# Design review of a nanobody against a DUF1858 domain-containing protein

Target, a DUF1858 domain-containing protein: MKITKDMTLGEVMEKYPETVYVFMKHGLRCFGCFIAMMETIEQGAKAHGIDLESLLKELNEVVEGKK

Starting nanobody (VHH): QVQLVESGGGLVQAGDSLRLSCAASGRTSSRYNSGWFRQALGKEREFVAVIIWKNDNTYYTDSVKGRFTISRDNAKNTVYLQMNSLKPEDTAVYYCARWNFSRDSDTGELLFSEYWGQGTQVTVSS

Co-folded model of the target and the binder:
């Protein structure tokens, strides 16, 4: 699993630009909020009421493809 | 300094097509992801489409899949949104945006840049 709950939003989007679609789909729309970019995926999910397991599954599907 | 200007909006009927353009001026780079967002009256701004700078892969919100297509022309520094089979629920102000991440080579600090256009109105009547 390439993306884990303790990686920051900024690190993930920098390394895997395609993940921005997933974050936006789940309501993480904090462009212009660079403090949110320093949050971990777990922190961002909790702060915004997003289901962490669903978010991680979708993030990893985007970057890992079919396998 | 990058400025983004949307154009191509207007009033159309359900089933019609529109093509939005987002022209960039100033010093630009191909290392920007580009996207379209929309905001309907009384709602929060929502994601519509994105094109990834590395590989031109595209992603869409579910409600527009199969109807909308994002593309870009690097020679013109322009990103497009082709909107087909328009529905009244597509009525919104459409914004284009570009963003990138980079690392400061000395500190390793993550740097984020973003730019937004002023928006163009799309109204789809039934």
């Amino acid at each position: 699993m390439k993306i884990t709950k303790d990686m920051t939003l900024g690190e993930v989007m920098e390394k895997y630009p395609e993940t921005v679609y997933v974050f936006m789909k789940h309501g993480l729309r904090c462009f212009g909020c660079f403090i949110a970019m320093m949050e971990t995926i777990e922190q961002g999910a909790k702060a915004h009421g997003i289901d962490l397991e669903s978010l991680l599954k979708e993030l990893n599907e985007v970057v890992e493809g079919k396998k | 300094q990058v400025q983004l200007v949307e154009s191509g909006g207007g009033l159309v009927q359900a089933g019609d097509s529109l093509r939005l353009s987002c022209a960039a001026s100033g010093r630009t780079s191909s290392r920007y992801n580009s996207g379209w967002f929309r905001q309907a009256l009384g709602k929060e701004r929502e994601f519509v489409a994105v094109i990834i700078w590395k590989n031109d892969n595209t992603y869409y919100t579910d409600s527009v899949k199969g109807r909308f297509t994002i593309s870009r022309d690097n020679a013109k520094n322009t990103v497009y949104l082709q909107m087909n089979s328009l529905k009244p629920e597509d009525t919104a102000v459409y914004y284009c945006a570009r963003w990138n991440f980079s690392r400061d080579s000395d500190t390793g600090e993550l740097l984020f840049s973003e730019y937004w256009g002023q928006g163009t109105q799309v109204t789809v009547s039934s």

The site was largely helical. In the starting model, the binder's CDR2 lay against target P17, E18, V20 and Y21, its CDR3 reached target G10, M13, E14, F31 and M37, and its framework aromatics covered target Y21, M24 and F31. Numbering is sequential along each chain and follows no antibody scheme.

All structures and outcomes were computed, and none was measured experimentally. Each variant was compared with its parent sequence, the best design at that point.

## 1. F101->I and L110->T

With F101->I and L110->T in CDR3, the variant scored below the starting sequence and was dropped. F101 had covered target G10, M13, E14 and M37, with L110 alongside on G10 and E14. The variant could not be placed reliably. Shrinking both side chains may have left this patch poorly covered, but their separate effects were unknown.

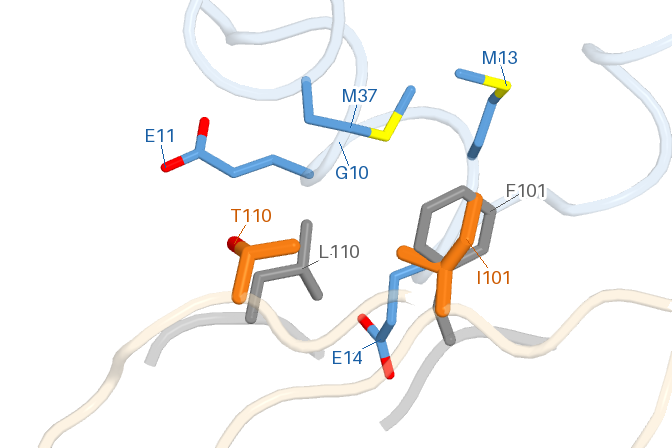
F101->I and L110->T near target G10, M13, E14 and M37, with old side chains gray, new ones orange and target residues blue. Each close-up shows one of several predicted models, with close polar atoms joined by dashes; some don't hold up in repeat predictions, and the text doesn't count them.

## 2. N33->Q and Y59->D

The modelled interaction got stronger with N33->Q in CDR1 and Y59->D in CDR2, and this variant became the parent sequence. N33 had only grazed target P17, whereas the longer glutamine hydrogen-bonded to its backbone. Y59 had rested on target E18 and Y21. D59 kept the Y21 contact, added a hydrogen bond to it and formed a salt bridge with target K67, despite lying near the acidic E58.

The pose shifted, bringing binder V50 and W99 onto target Y21 and moving binder F47 from target M24 to K25. The new polar bonds plausibly helped, though this comparison could not divide the credit.

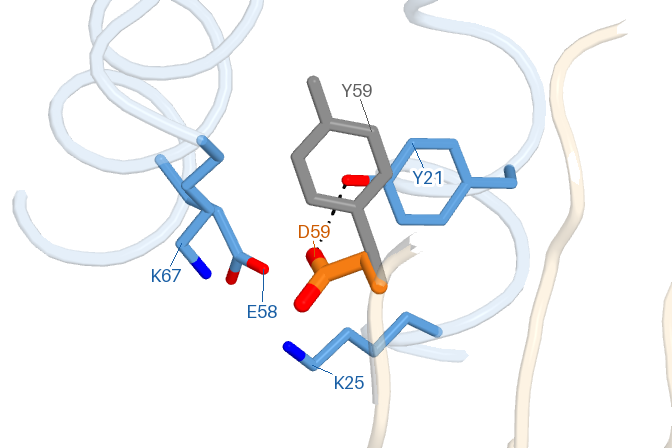
Y59->D among target Y21, K25, E58 and K67, with the old binder laid onto the new pose.

## 3. N100->L and F101->V

Together, the CDR3 mutations N100->L and F101->V were predicted to be beneficial, and both were carried forward. Position 100 made no lasting target contact with either residue. F101 had touched target M13, E14 and M37, while valine retained only M13. The contacts did not explain the gain, but an aromatic ring at 101 was evidently dispensable here.

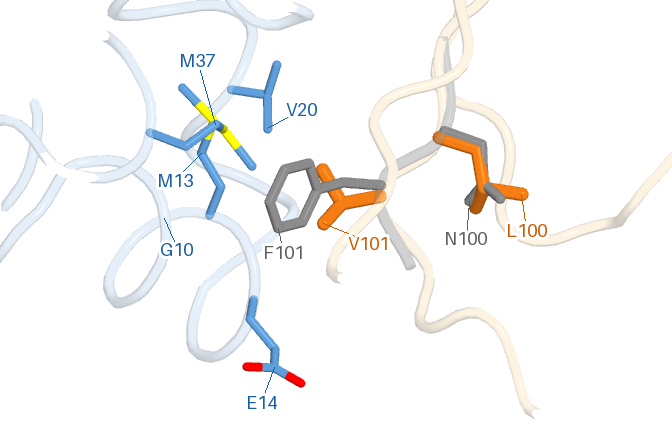
N100->L and F101->V with target G10, M13, E14, V20 and M37.

## 4. V50->A and I52->K

Combining V50->A and I52->K in CDR2 gave what was expected to be a weaker binder, so the parent sequence stood. Alanine still met target Y21, as valine had. Position 52 moved from target E18 to Y21, and the lysine formed no salt bridge with E18. Binder F112 gained a contact with target M37, but losing two branched hydrophobic side chains near Y21 may have outweighed it.

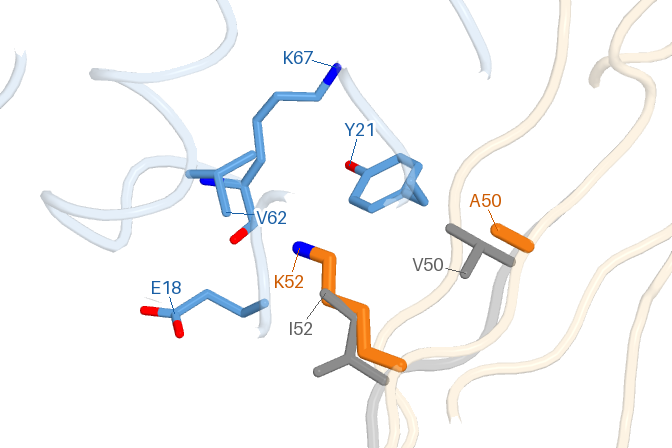
V50->A and I52->K beside target E18, Y21, V62 and K67.

## 5. L111->I

L111->I in CDR3 was predicted to be roughly neutral and was not retained. Neither isomer engaged the target consistently, which fitted the lack of response to moving a side-chain branch.

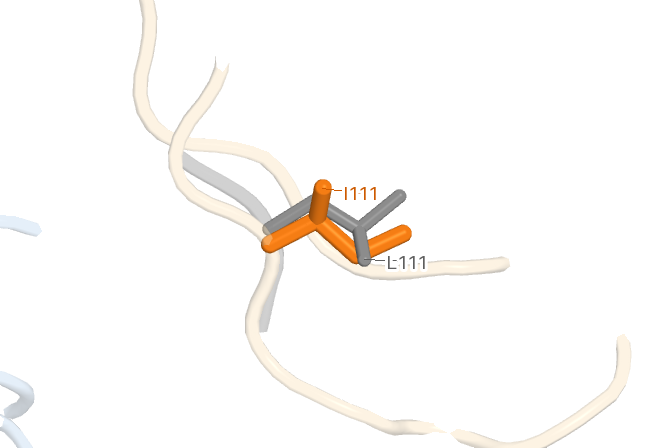
L111->I, with no target residue close enough to be drawn.

## 6. Q33->N and F112->R

The variant carrying Q33->N in CDR1 and F112->R in CDR3 scored far below the parent sequence and was discarded. Q33 had bonded to the backbone of target P17, and F112 had sat against target V20 and F31. No dependable pose emerged afterwards. Since the starting design had docked with N33, placing a charged arginine on that nonpolar surface was the likelier cause, although it was not tested alone.

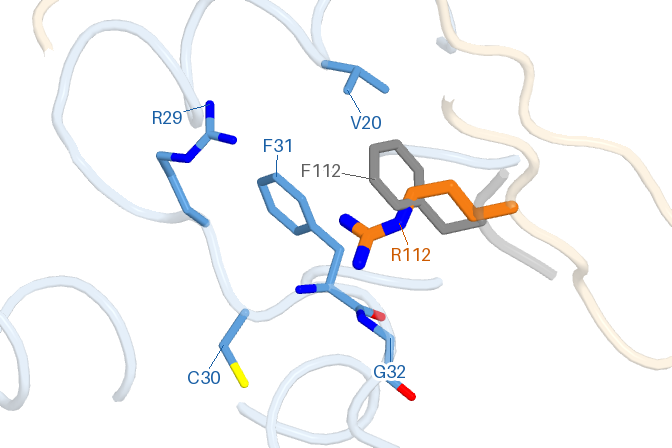
F112->R near target V20, R29 and F31, with the variant laid onto the earlier design's pose.

## 7. Q33->K and V50->F

Q33->K with V50->F was predicted to be strongly deleterious, and neither was kept. In the parent sequence, Q33 bonded to the target's P17 backbone and V50 touched Y21. The variant's placement was too uncertain to assign contacts. Phenylalanine may have crowded Y21, or lysine may have been a poor substitute for the neutral amide.

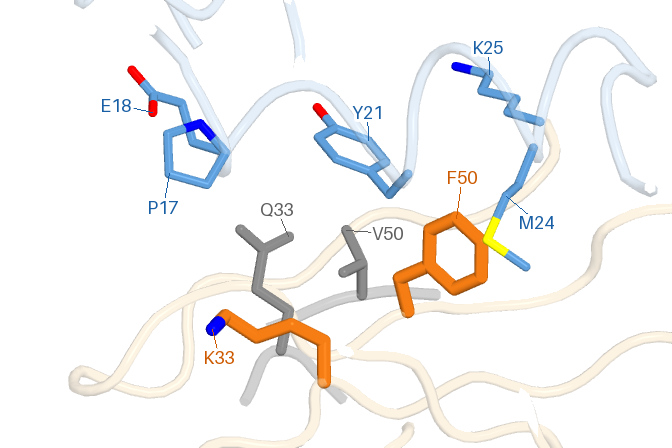
Q33->K and V50->F with target P17, E18, Y21, M24 and K25.

## 8. D59->Y

The single reversion D59->Y weakened the modelled interaction, so aspartate stayed. In the parent model, D59 hydrogen-bonded to target Y21 and paired with both K25 and K67. Tyrosine instead lay against target E18 and Y21, and the pose shifted, returning binder F47 from target K25 to M24. This isolated a contribution from position 59 and suggested that a carboxylate suited the two lysines better than an uncharged ring.

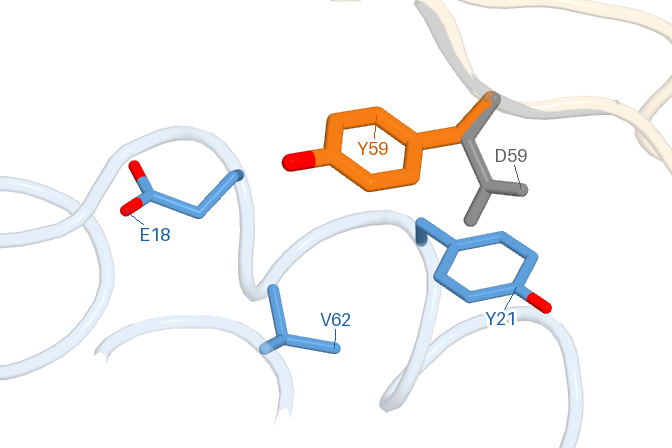
D59->Y beside target E18, Y21 and V62, with the old binder laid onto the new pose.

## 9. L110->F

L110->F in CDR3 scored below the parent sequence and was set aside. Leucine had contacted target G10, E14 and M37, and phenylalanine kept these while adding E11. The contacts alone did not account for the decline. A rigid ring may have fitted less comfortably, or shielded the glutamates from water without pairing their charges.

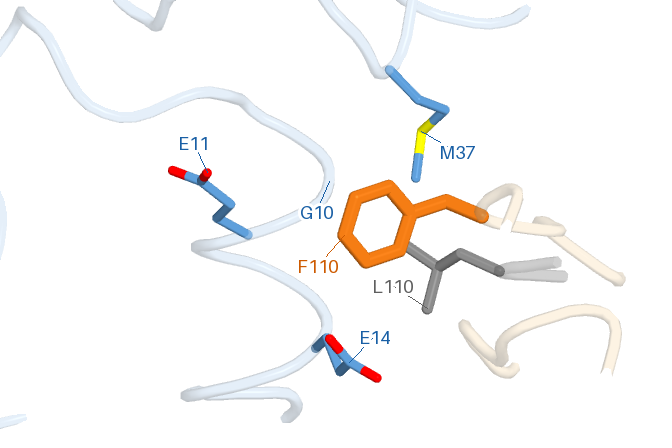
L110->F against target G10, E11, E14 and M37.

## 10. W53->A

With W53->A in CDR2, the nanobody was expected to be a stronger binder and became the new parent sequence. Neither tryptophan nor alanine held a steady contact with the target. Nearby, however, binder K54 gained a salt bridge with target E18 and binder N57 reached target K67, while binder Q33 lost its bond to target P17. The benefit was probably indirect, with removal of the bulky indole letting the loop settle differently.

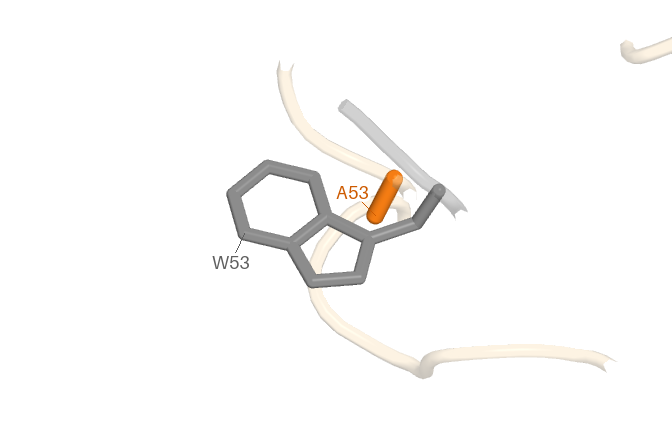
W53->A, with no target residue near enough to appear.

## 11. K54->R and D59->E

The modelled interaction got much weaker with K54->R and D59->E in CDR2, and the pair was rejected. Arginine did not reproduce the salt bridge from K54 to target E18. Glutamate still touched target Y21, but lost aspartate's hydrogen bond to it and the salt bridges to K25 and K67. Both mutations preserved charge, so side-chain length and shape appeared to matter at one or both positions.

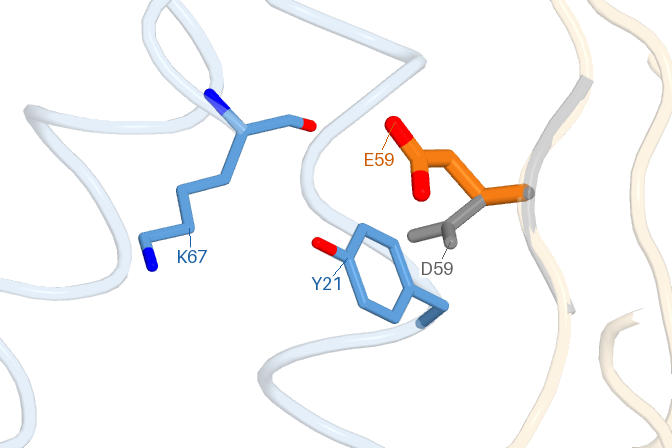
D59->E with target Y21 and K67, the old binder laid onto the new pose.

## 12. D59->Y

Repeated on the parent sequence containing A53, D59->Y was predicted to be highly deleterious and was not adopted. Tyrosine met target E18, Y21 and V62 in place of aspartate's polar bonds to Y21, K25 and K67. The pose moved, and binder V50 and I52 both came away from Y21. Aspartate therefore seemed to help position the surrounding CDR2 residues as well.

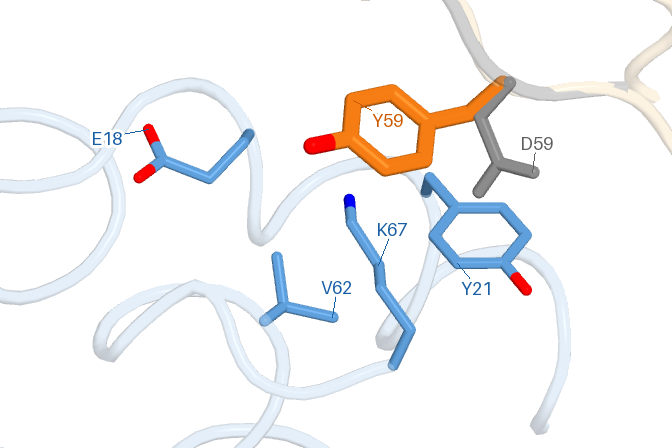
D59->Y near target E18, Y21, V62 and K67, with the old binder laid onto the new pose.

## 13. E109->T

E109->T in CDR3 scored about level with the parent sequence, which remained in place. Neither residue had a persistent target partner, so the charge at 109 appeared unimportant. Binder R103 lost its packing against target E14 at no evident cost.

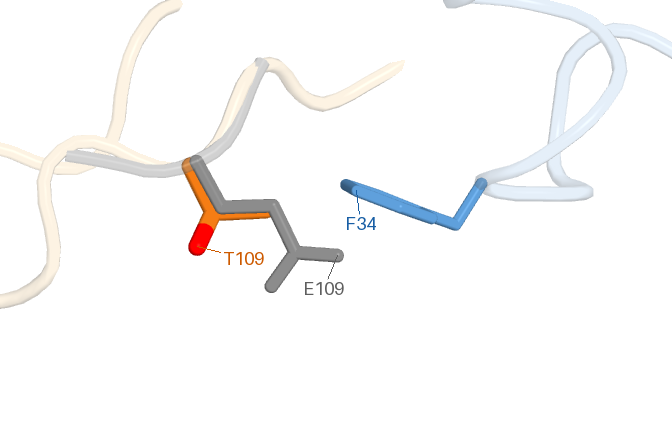
E109->T shown with target F34.

## 14. I52->G and F112->D

A much weaker binder was expected from I52->G in CDR2 with F112->D in CDR3, and the variant went no further. Glycine gave up isoleucine's contacts with target E18 and Y21, while binder K54 and N57 lost their links to target E18 and K67, respectively. D112 formed a salt bridge with target R29 but abandoned phenylalanine's contacts with V20, F31 and M37. The new ion pair apparently could not offset losses in both loops.

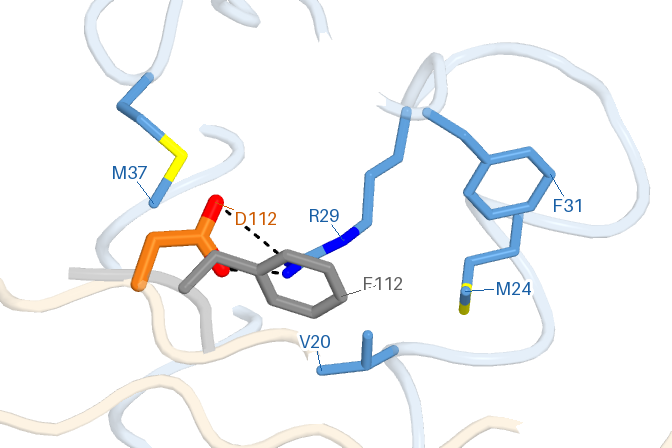
F112->D among target V20, M24, R29, F31 and M37.

## 15. V50->W and F112->L

V50->W together with F112->L scored far below the parent sequence and was not carried forward. Where valine had touched target Y21, tryptophan also reached V20 and M24, and binder W99 lost its own contact with Y21. At 112, leucine retained target V20 and M37 but exchanged F31 for C30. Hydrophobic character alone was insufficient: crowding at 50, loss of the aromatic contact with F31, or both could have been responsible.

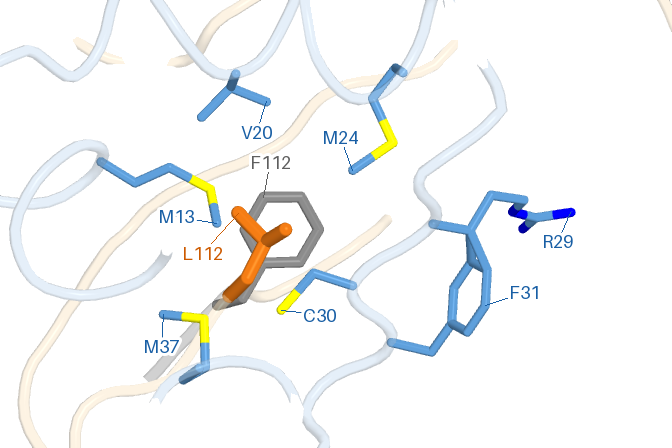
F112->L with target residues including V20, C30, F31 and M37.

## 16. D59->A and E109->D

D59->A and E109->D sharply weakened the modelled interaction, leaving the parent sequence unchanged. The variant had no reliable binding geometry. E109 had lacked a stable target contact and had tolerated threonine, so the more probable cause was alanine's inability to replace the bonds from D59 to target Y21, K25 and K67.

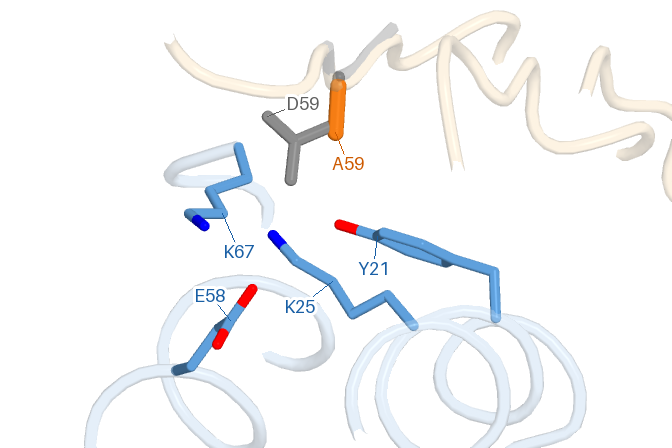
D59->A near target Y21, K25, E58 and K67, with the variant laid onto the earlier design's pose.

## 17. D59->A and F112->H

Pairing D59->A with F112->H was predicted to be severely deleterious, and neither mutation was retained. The model did not settle on a trustworthy pose. Alanine removed the carboxylate facing target Y21, K25 and K67, while histidine put a smaller, more polar ring where F112 had met target V20, F31 and M37. Either could have contributed.

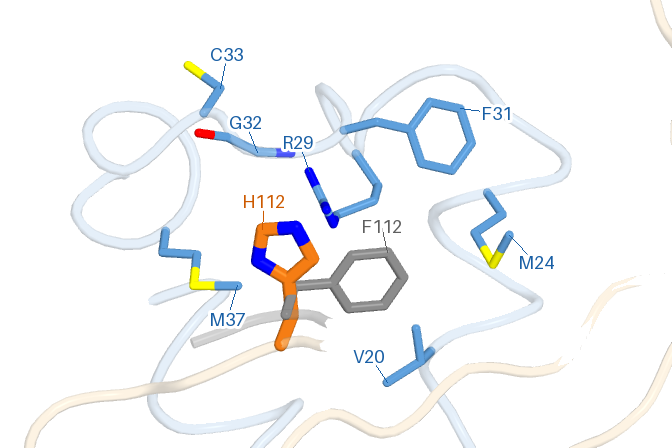
F112->H near target V20, F31 and M37, with the variant laid onto the earlier design's pose.

## The final design

Variant 10 was the best overall, carrying N33->Q, W53->A, Y59->D, N100->L and F101->V. It scored far above the starting nanobody, and its interface was predicted with moderate confidence.

Final sequence: QVQLVESGGGLVQAGDSLRLSCAASGRTSSRYQSGWFRQALGKEREFVAVIIAKNDNTDYTDSVKGRFTISRDNAKNTVYLQMNSLKPEDTAVYYCARWLVSRDSDTGELLFSEYWGQGTQVTVSS

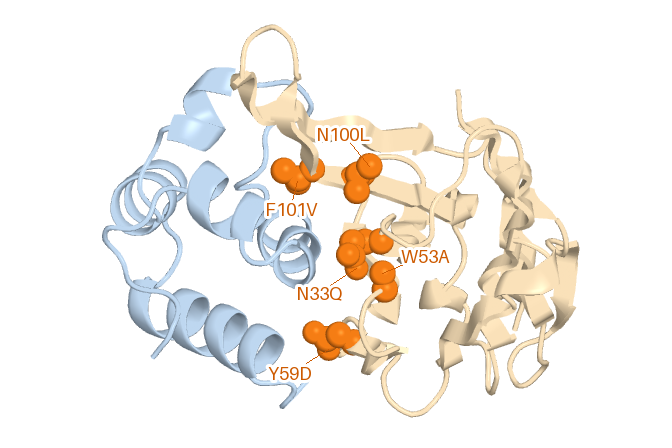
The whole final complex, with the target pale blue, the binder pale orange and side chains that differ from the start as orange spheres.

## What the target wants from a binder

The predictions most clearly favored aspartate at binder position 59, bonded to target Y21, K25 and K67. Tyrosine alone scored below it, as did glutamate and alanine in double mutants. Around it, they favored medium-sized hydrophobic residues at 50 and 52 against target Y21, and lysine at 54 opposite target E18, although these were only changed in pairs. Alanine was preferred to tryptophan at 53, while the value of glutamine at 33 remained unresolved.

In CDR3, the predictions favored leucine over phenylalanine at 110, accommodated valine at 101 alongside L100, and were indifferent to the single mutations at 109 and 111. They also pointed to phenylalanine at 112, over target V20, F31 and M37: every variant replacing it scored far below its parent sequence, though each carried a second mutation. Binder F37, F47, W99 and W116 supplied further aromatic contacts, and R103 paired with target E14, but none of these was varied.

On these predictions, the changes to avoid are replacing D59 or F112, even with similar residues, enlarging positions 50 or 110 to aromatics, and stripping hydrophobic bulk from the CDR2 surface that meets target Y21.